Nanobody substitutions against a PAAR motif protein

The target is a PAAR motif family protein from Pseudoalteromonas: MPAISVDGAITDVHAGFAPGTISASGPKFTVGGVPVLRVGDSVSDHVYIPDPKVKHSGMVVAAGASSFTIGGKAVARLGDPTNCGAKIAIGVGSFTVGG

The starting nanobody, numbered sequentially along its chain: QVQLQESGGGLVQAGGSLRLSCAASGRTFSVFAMGWFRKAPGKEREFVAAIDLIDGTTYYADSVKGRFAFSRDNAKNTVYLQMNSLKPEDTAVYYCVAYALKRGPGGRLVTENYWGQGTQVTVSS

Co-folded model of the target and the binder:
């Protein structure tokens, strides 16, 4: 079961794009005092390494744990995808979520 | 917080080969990619090649594909650019760049680029 991800997690490098940073949309649920991430949470602008004029903007977490929703949105975990082809690269190993 | 030292440039005849090196020091654990750019007189600086240090994927400008090859030595924190079948058009100062994560305002991770001083490559006809 993948580890839950929280506010400030980064993506991997994906198709030549630098990592993005993901911001929680403010749910009440926290792990270690940090809000968890969910589907739809914003990924910061991040550039294509070969040509920084090309960037991913307006990207979001695309999928999460079907078994665990908060406010109707699935929680996000280590390895869950963004809509720009990235995967979330950080999770909290002590808290895992199936599905 | 990352220092880069390029080497391996020089004068070479067309059709020849050179291998550029870029050694990284400092907070190298935060570096997720490295690359090479070049600047020729009268031209804008252009991308040459990059490597994703996590999965090893390499990227090349169309003008160098098939002639240049990236490699790395993780034990030495060094990347290499093997340049084969050199042409006079490849004459330029070649700059190594490191792409790193650092903590920005509020403690959130952001990216920062670190550049070397450059090494001259001159290809004679």
């Amino acid at each position: 079961m993948p580890a839950i991800s929280v506010d400030g997690a980064i993506t991997d490098v994906h198709a030549g794009f630098a990592p993005g940073t993901i911001s929680a949309s403010g749910p009440k649920f926290t792990v270690g005092g940090v809000p968890v991430l969910r589907v739809g949470d914003s990924v910061s602008d991040h550039v294509y390494i070969p040509d920084p004029k090309v960037k991913h903007s307006g990207m979001v977490v695309a999928a999460g744990a079907s078994s665990f929703t908060i406010g109707g949105k699935a929680v996000a975990r280590l390895g869950d995808p963004t809509n720009c082809g990235a995967k979330i690269a950080i999770g909290v190993g002590s808290f895992t979520v199936g599905g | 917080q990352v220092q880069l030292q390029e080497s391996g440039g020089g004068l070479v005849q067309a059709g020849g080969s050179l291998r550029l090196s870029c050694a990284a020091s400092g907070r190298t654990f935060s570096v997720f990619a490295m690359g090479w750019f070049r600047k020729a007189p009268g031209k804008e600086r252009e991308f040459v090649a990059a490597i994703d240090l996590i999965d090893g994927t390499t990227y090349y400008a169309d003008s160098v594909k098939g002639r240049f090859a990236f490699s790395r030595d993780n034990a030495k924190n060094t990347v290499y650019l093997q340049m084969n079948s050199l042409k006079p058009e490849d004459t330029a100062v070649y700059y190594c760049v490191a792409y790193a994560l650092k903590r920005g305002p509020g403690g959130r991770l952001v990216t920062e680029n670190y550049w070397g001083q450059g090494t001259q490559v001159t290809v004679s006809s």

All structures and binding outcomes here are computed predictions, not measurements.

The first design carries Y99A in CDR3, where the tyrosine rests against target I49. Predicted binding is greatly reduced, and the model cannot place the nanobody with confidence. Alanine is probably too short to cover I49, so the starting sequence remains the parent.

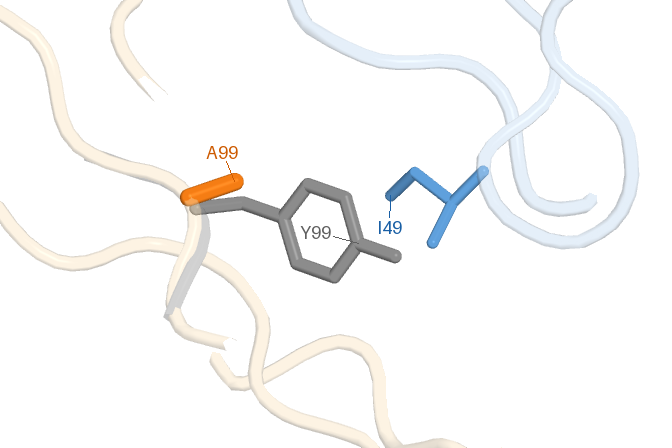
Y99A overlaid on the parent's pose near target I49, with the old side chain gray, the new one orange and target residues blue. Dashes in these pictures mark polar contacts in a single prediction; the text counts only contacts that most of the models share.

The next design combines F32I, L101F, L109E and T111G. F32, in CDR1, covers target V13, A18 and P19. In CDR3, L101 touches target I10 and P19, L109 meets I10 and hydrogen-bonds through its backbone to T21, and T111 grazes A18 and P19. The variant is predicted to bind much more weakly, with no reliable pose. A carboxylate beside I10 is a plausible liability, though the substitutions cannot be judged separately.

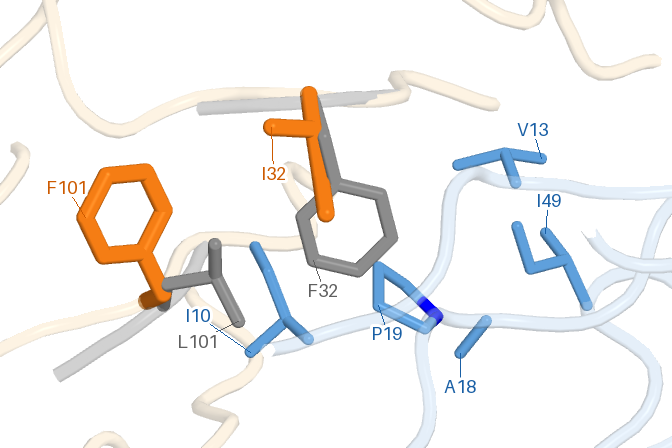
F32I and L101F overlaid on the parent's pose, with target I10, V13, A18 and P19.

F32V, Y99F, T111E and N113D come together. F32 and Y99 supply the rings against target V13, A18, P19 and I49, while T111 is peripheral and N113 has no steady partner. This set is expected to hurt badly, and its placement is uncertain. Shrinking residue 32 while adding acids nearby may suit this nonpolar surface poorly.

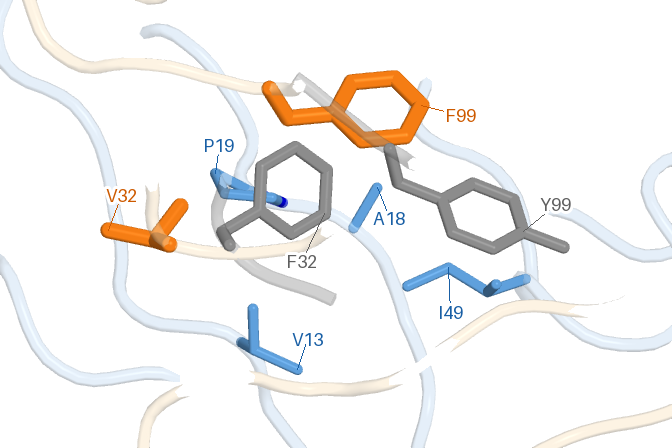
F32V and Y99F, with target V13, A18, P19 and I49.

Another design makes A33N, D52F, Y99H and L101P. A33 brushes target I49 beside Y99, D52 in CDR2 lies against target V13, and L101 reaches I10 and P19. It underperforms heavily in silico and finds no convincing pose. Proline could distort CDR3 and phenylalanine could crowd V13, but neither is tested alone.

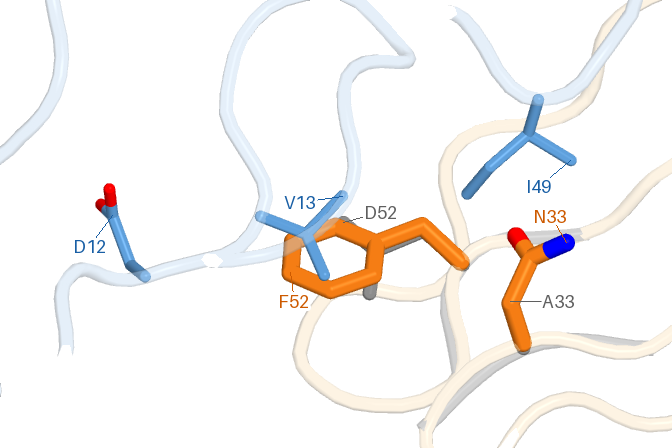
D52F and A33N overlaid on the parent's pose, with target D12, V13 and I49.

D52N, Y59L, R108H and L109E alter both CDR2 and CDR3. Besides the contacts of D52 with target V13 and L109 with I10 and T21, Y59 lies across target A15, G16 and P50 and hydrogen-bonds to the G16 backbone. R108 forms a salt bridge with target D7 and hydrogen bonds to S23 and the I22 backbone. Predicted binding falls sharply, leaving no dependable complex. Trading so much of the polar network at once is a likely cause.

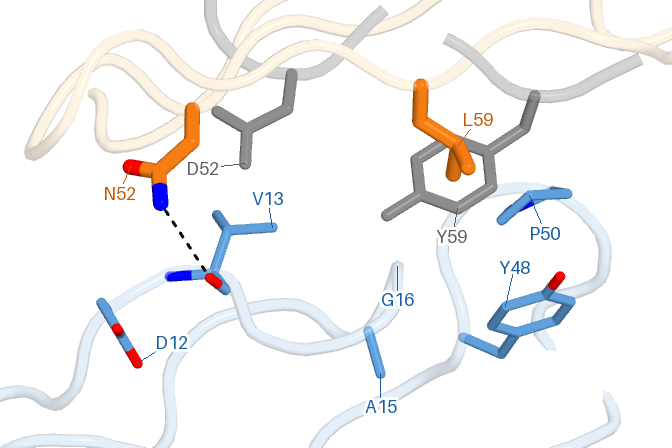
Y59L and D52N, with target V13, A15, G16 and P50.

The next set is F32Y, Y59I, L101F and R108S. It changes the residues covering target V13, A18, P19 and I10, along with the Y59 ring at P50 and the R108 charge at D7. The combination is expected to reduce affinity greatly, and no trustworthy pose emerges. Serine cannot replace the salt bridge, although that need not be the whole explanation.

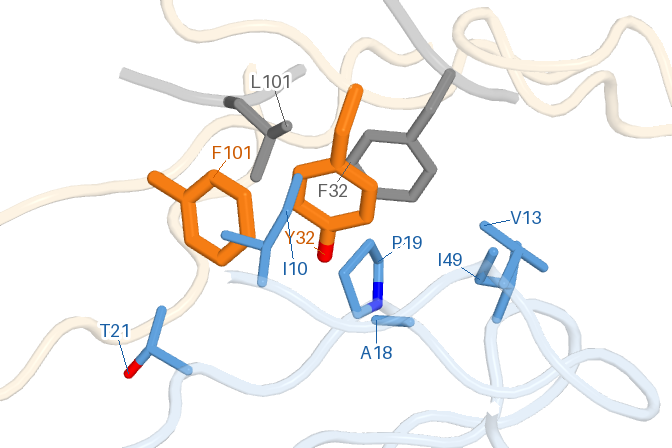
F32Y and L101F, with target I10, V13, A18 and P19.

F32Y appears again with D52N, Y59N and Y99E. The original F32 and D52 share target V13, while Y59 and Y99 meet the neighboring P50 and I49. The design is predicted to bind far more weakly and cannot be placed reliably. Losing both tyrosines may leave that hydrophobic pair poorly covered.

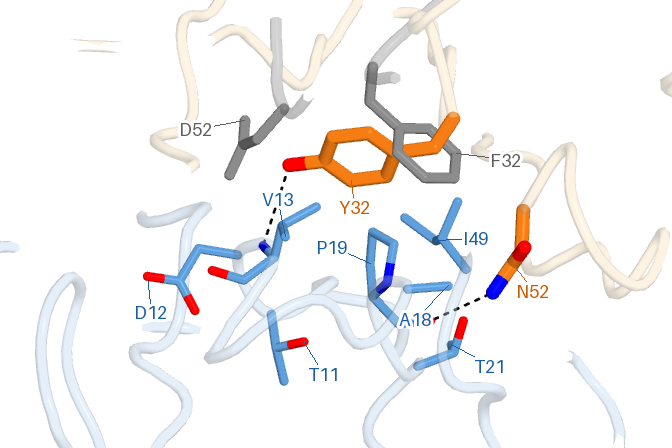
F32Y and D52N, with target V13, A18, P19 and I49.

The same positions, facing target V13 and the I49 and P50 loop, now take F32Y, D52H, Y59V and Y99K. Predicted binding is again much reduced, with an unresolved pose. Valine lacks the reach of Y59, but the loss cannot be assigned to any single substitution.

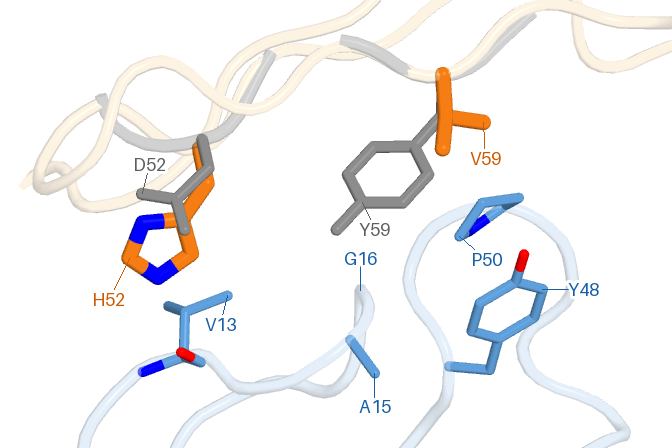
Y59V and D52H overlaid on the parent's pose, with target V13, A15, G16 and P50.

D52S, Y59F, R108S and T111Q replace the residues at target V13, G16, D7 and the edge of P19, respectively. In silico this design falls far short of the parent, and its orientation is uncertain. The ring at 59 survives, but its hydroxyl and the charge at 108 are gone, so lost polar contacts may contribute.

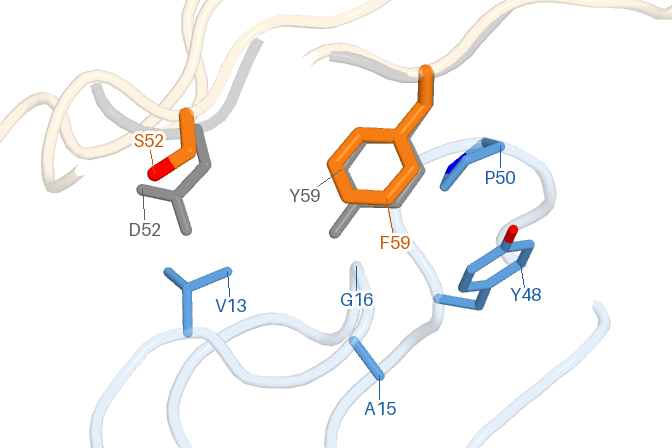
Y59F and D52S overlaid on the parent's pose, with target V13, A15, G16 and P50.

Y59N is then tested alone, replacing the tyrosine that spans target A15, G16 and P50. It is expected to hurt severely, and no credible pose remains. Asparagine can hydrogen-bond, but probably offers too little reach and flat surface for P50. This may help explain why the earlier sets that shortened residue 59 fared poorly.

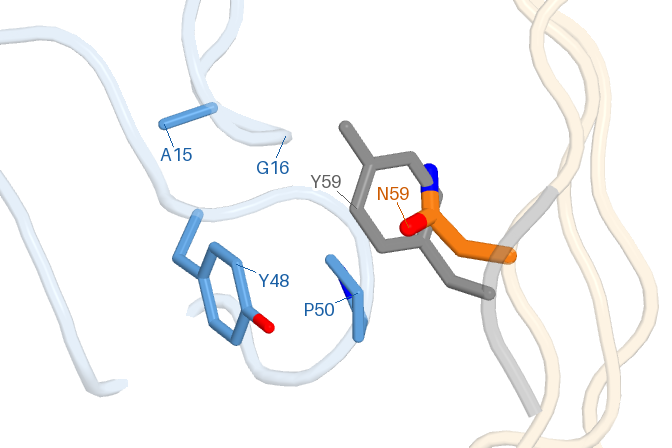
Y59N, with target A15, G16, Y48 and P50.

F32M puts a flexible thioether in place of the ring over target V13, A18 and P19. Predicted binding drops steeply and the pose becomes unreliable. Since methionine is also hydrophobic, the site seems to need the breadth and rigidity of an aromatic ring.

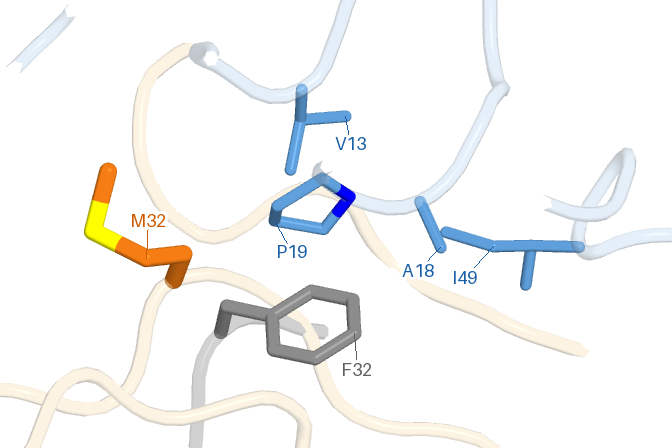
F32M, with target V13, A18, P19 and I49.

L109H changes the leucine that touches target I10 and bonds through its backbone to T21. The design is predicted to bind more weakly, again without a secure pose. The backbone groups are retained, so the likelier problem is a polar imidazole against I10.

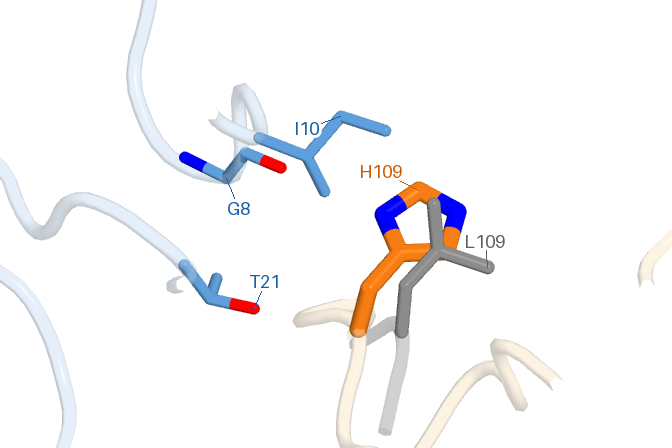
L109H, with target G8, I10 and T21.

F32Y on its own adds a hydroxyl to the ring facing target V13, A18 and P19. Predicted binding is greatly improved, and this design becomes the parent. Y32 touches the same residues, so the contacts do not explain the size of the gain. The earlier losses in sets containing F32Y probably came from the accompanying substitutions.

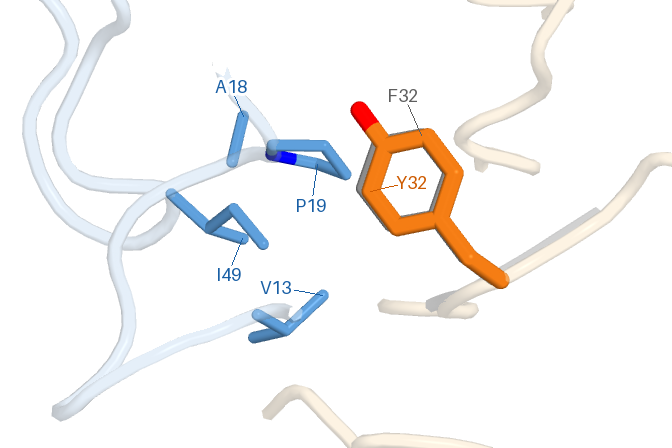
F32Y, with target V13, A18, P19 and I49.

On this parent, T111P replaces a threonine that only skims target P19. The design underperforms in silico and is set aside. P111 has no steady target contact. So light a contact seems insufficient to explain the loss, and proline may also constrain the CDR3 backbone unfavorably.

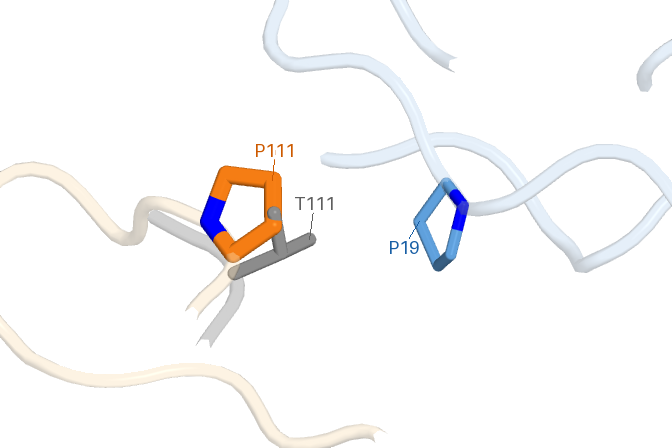
T111P, with target P19.

Y99R, L101V, K102V and L109F are made together in CDR3. In the parent, Y99 meets target I49, L101 now only grazes I10, K102 has no stable partner, and L109 contacts I10 and T21. This design is predicted to bind more tightly and becomes the parent, with all four substitutions carried forward.

R99 keeps the I49 contact, presumably through its long aliphatic stem, so a ring is not essential there. V101 settles against I10, while V102 stays clear of the target. F109 retains the I10 and T21 contacts, reaches target I90 and adds a backbone-to-backbone hydrogen bond with G8. Elsewhere, Y32 gains target I49, R108 gains G8 and T111 sits more firmly on P19, while D52 leaves V13 and Y59 loses A15 and its G16 hydrogen bond. A closer CDR3 fit seems to outweigh the CDR2 losses, but no single substitution can be credited.

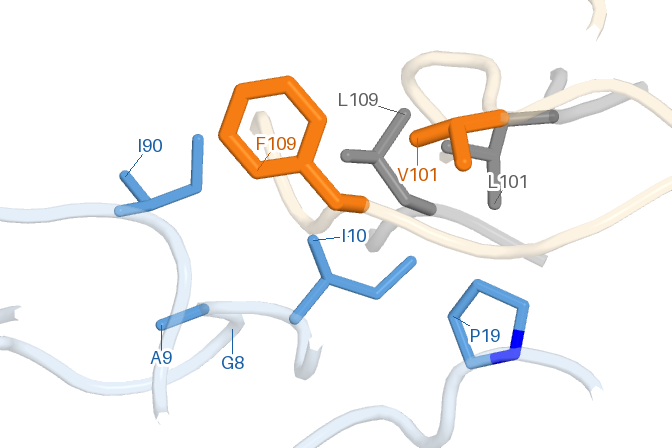
L109F and L101V, with target G8, I10, P19 and I90.

R108H replaces the arginine that now pairs with target D7, lies against G8 and hydrogen-bonds to S23. It is expected to reduce affinity greatly. H108 still touches G8 and hydrogen-bonds to D7, but the salt bridge and the S23 bond disappear. A shorter, mostly neutral side chain apparently cannot do the work of arginine.

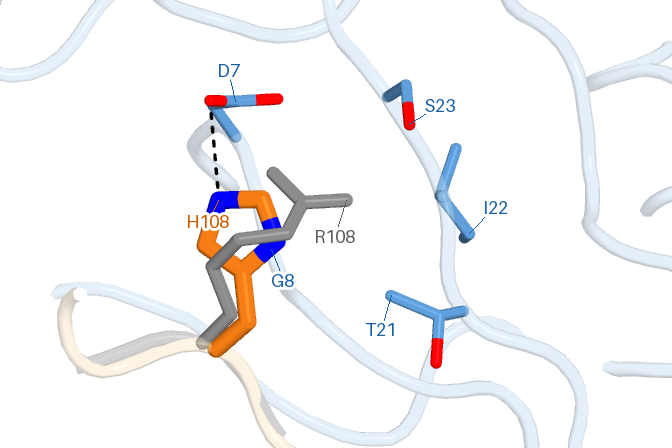
R108H, with target D7, G8 and S23.

V110K changes a valine that lightly brushes target I10 and T21. Predicted binding is essentially unchanged, and the parent is kept. K110 makes the same marginal contacts, probably leaving its charge in solvent. Y59 regains its hydrogen bond to target G16 while Y32 loses I49, with no evident net effect.

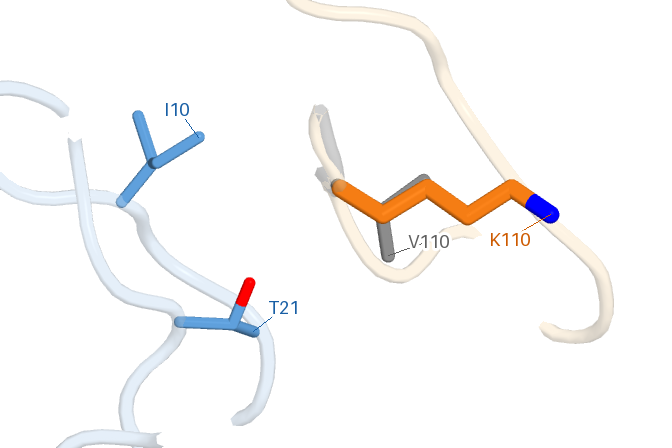
V110K, with target I10 and T21.

The best design overall carries F32Y, Y99R, L101V, K102V and L109F. It far outperforms the start in silico, although its modelled interface is only moderately confident. Its sequence is: QVQLQESGGGLVQAGGSLRLSCAASGRTFSVYAMGWFRKAPGKEREFVAAIDLIDGTTYYADSVKGRFAFSRDNAKNTVYLQMNSLKPEDTAVYYCVARAVVRGPGGRFVTENYWGQGTQVTVSS

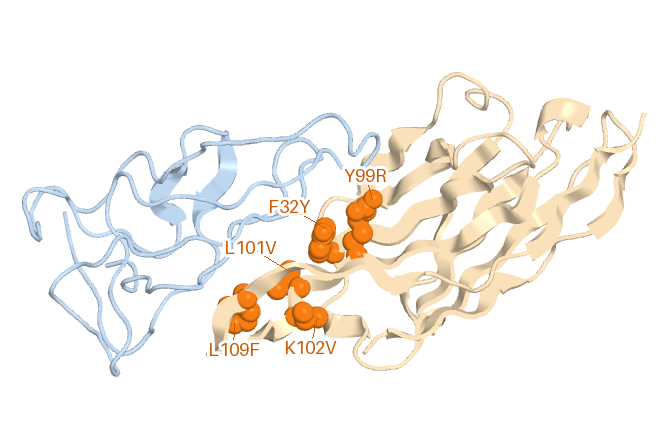
The whole final complex, with the target pale blue, the nanobody pale orange and the side chains that differ from the start as orange spheres.

Against this target, the predictions favor covering nonpolar loop surfaces while keeping a charged anchor. Nanobody position 32 wants an aromatic ring, preferably tyrosine, over target V13, A18, P19 and I49. Position 59 is best left as tyrosine, which shares target P50 with framework F47. Position 99 appears to need a long side chain at I49, with arginine working in its tested combination. Around target I10, the favored set has valine at 101 and phenylalanine at 109, which also reaches I90 and makes backbone hydrogen bonds to G8 and T21. Position 108 needs arginine for target D7 and S23, whereas 110 tolerates lysine.

The predictions argue against nonaromatic residues at 32, shortening 59 or 99, polar residues at 109, losing the charge at 108 and proline at 111. The firmest of these lessons come from the single substitutions.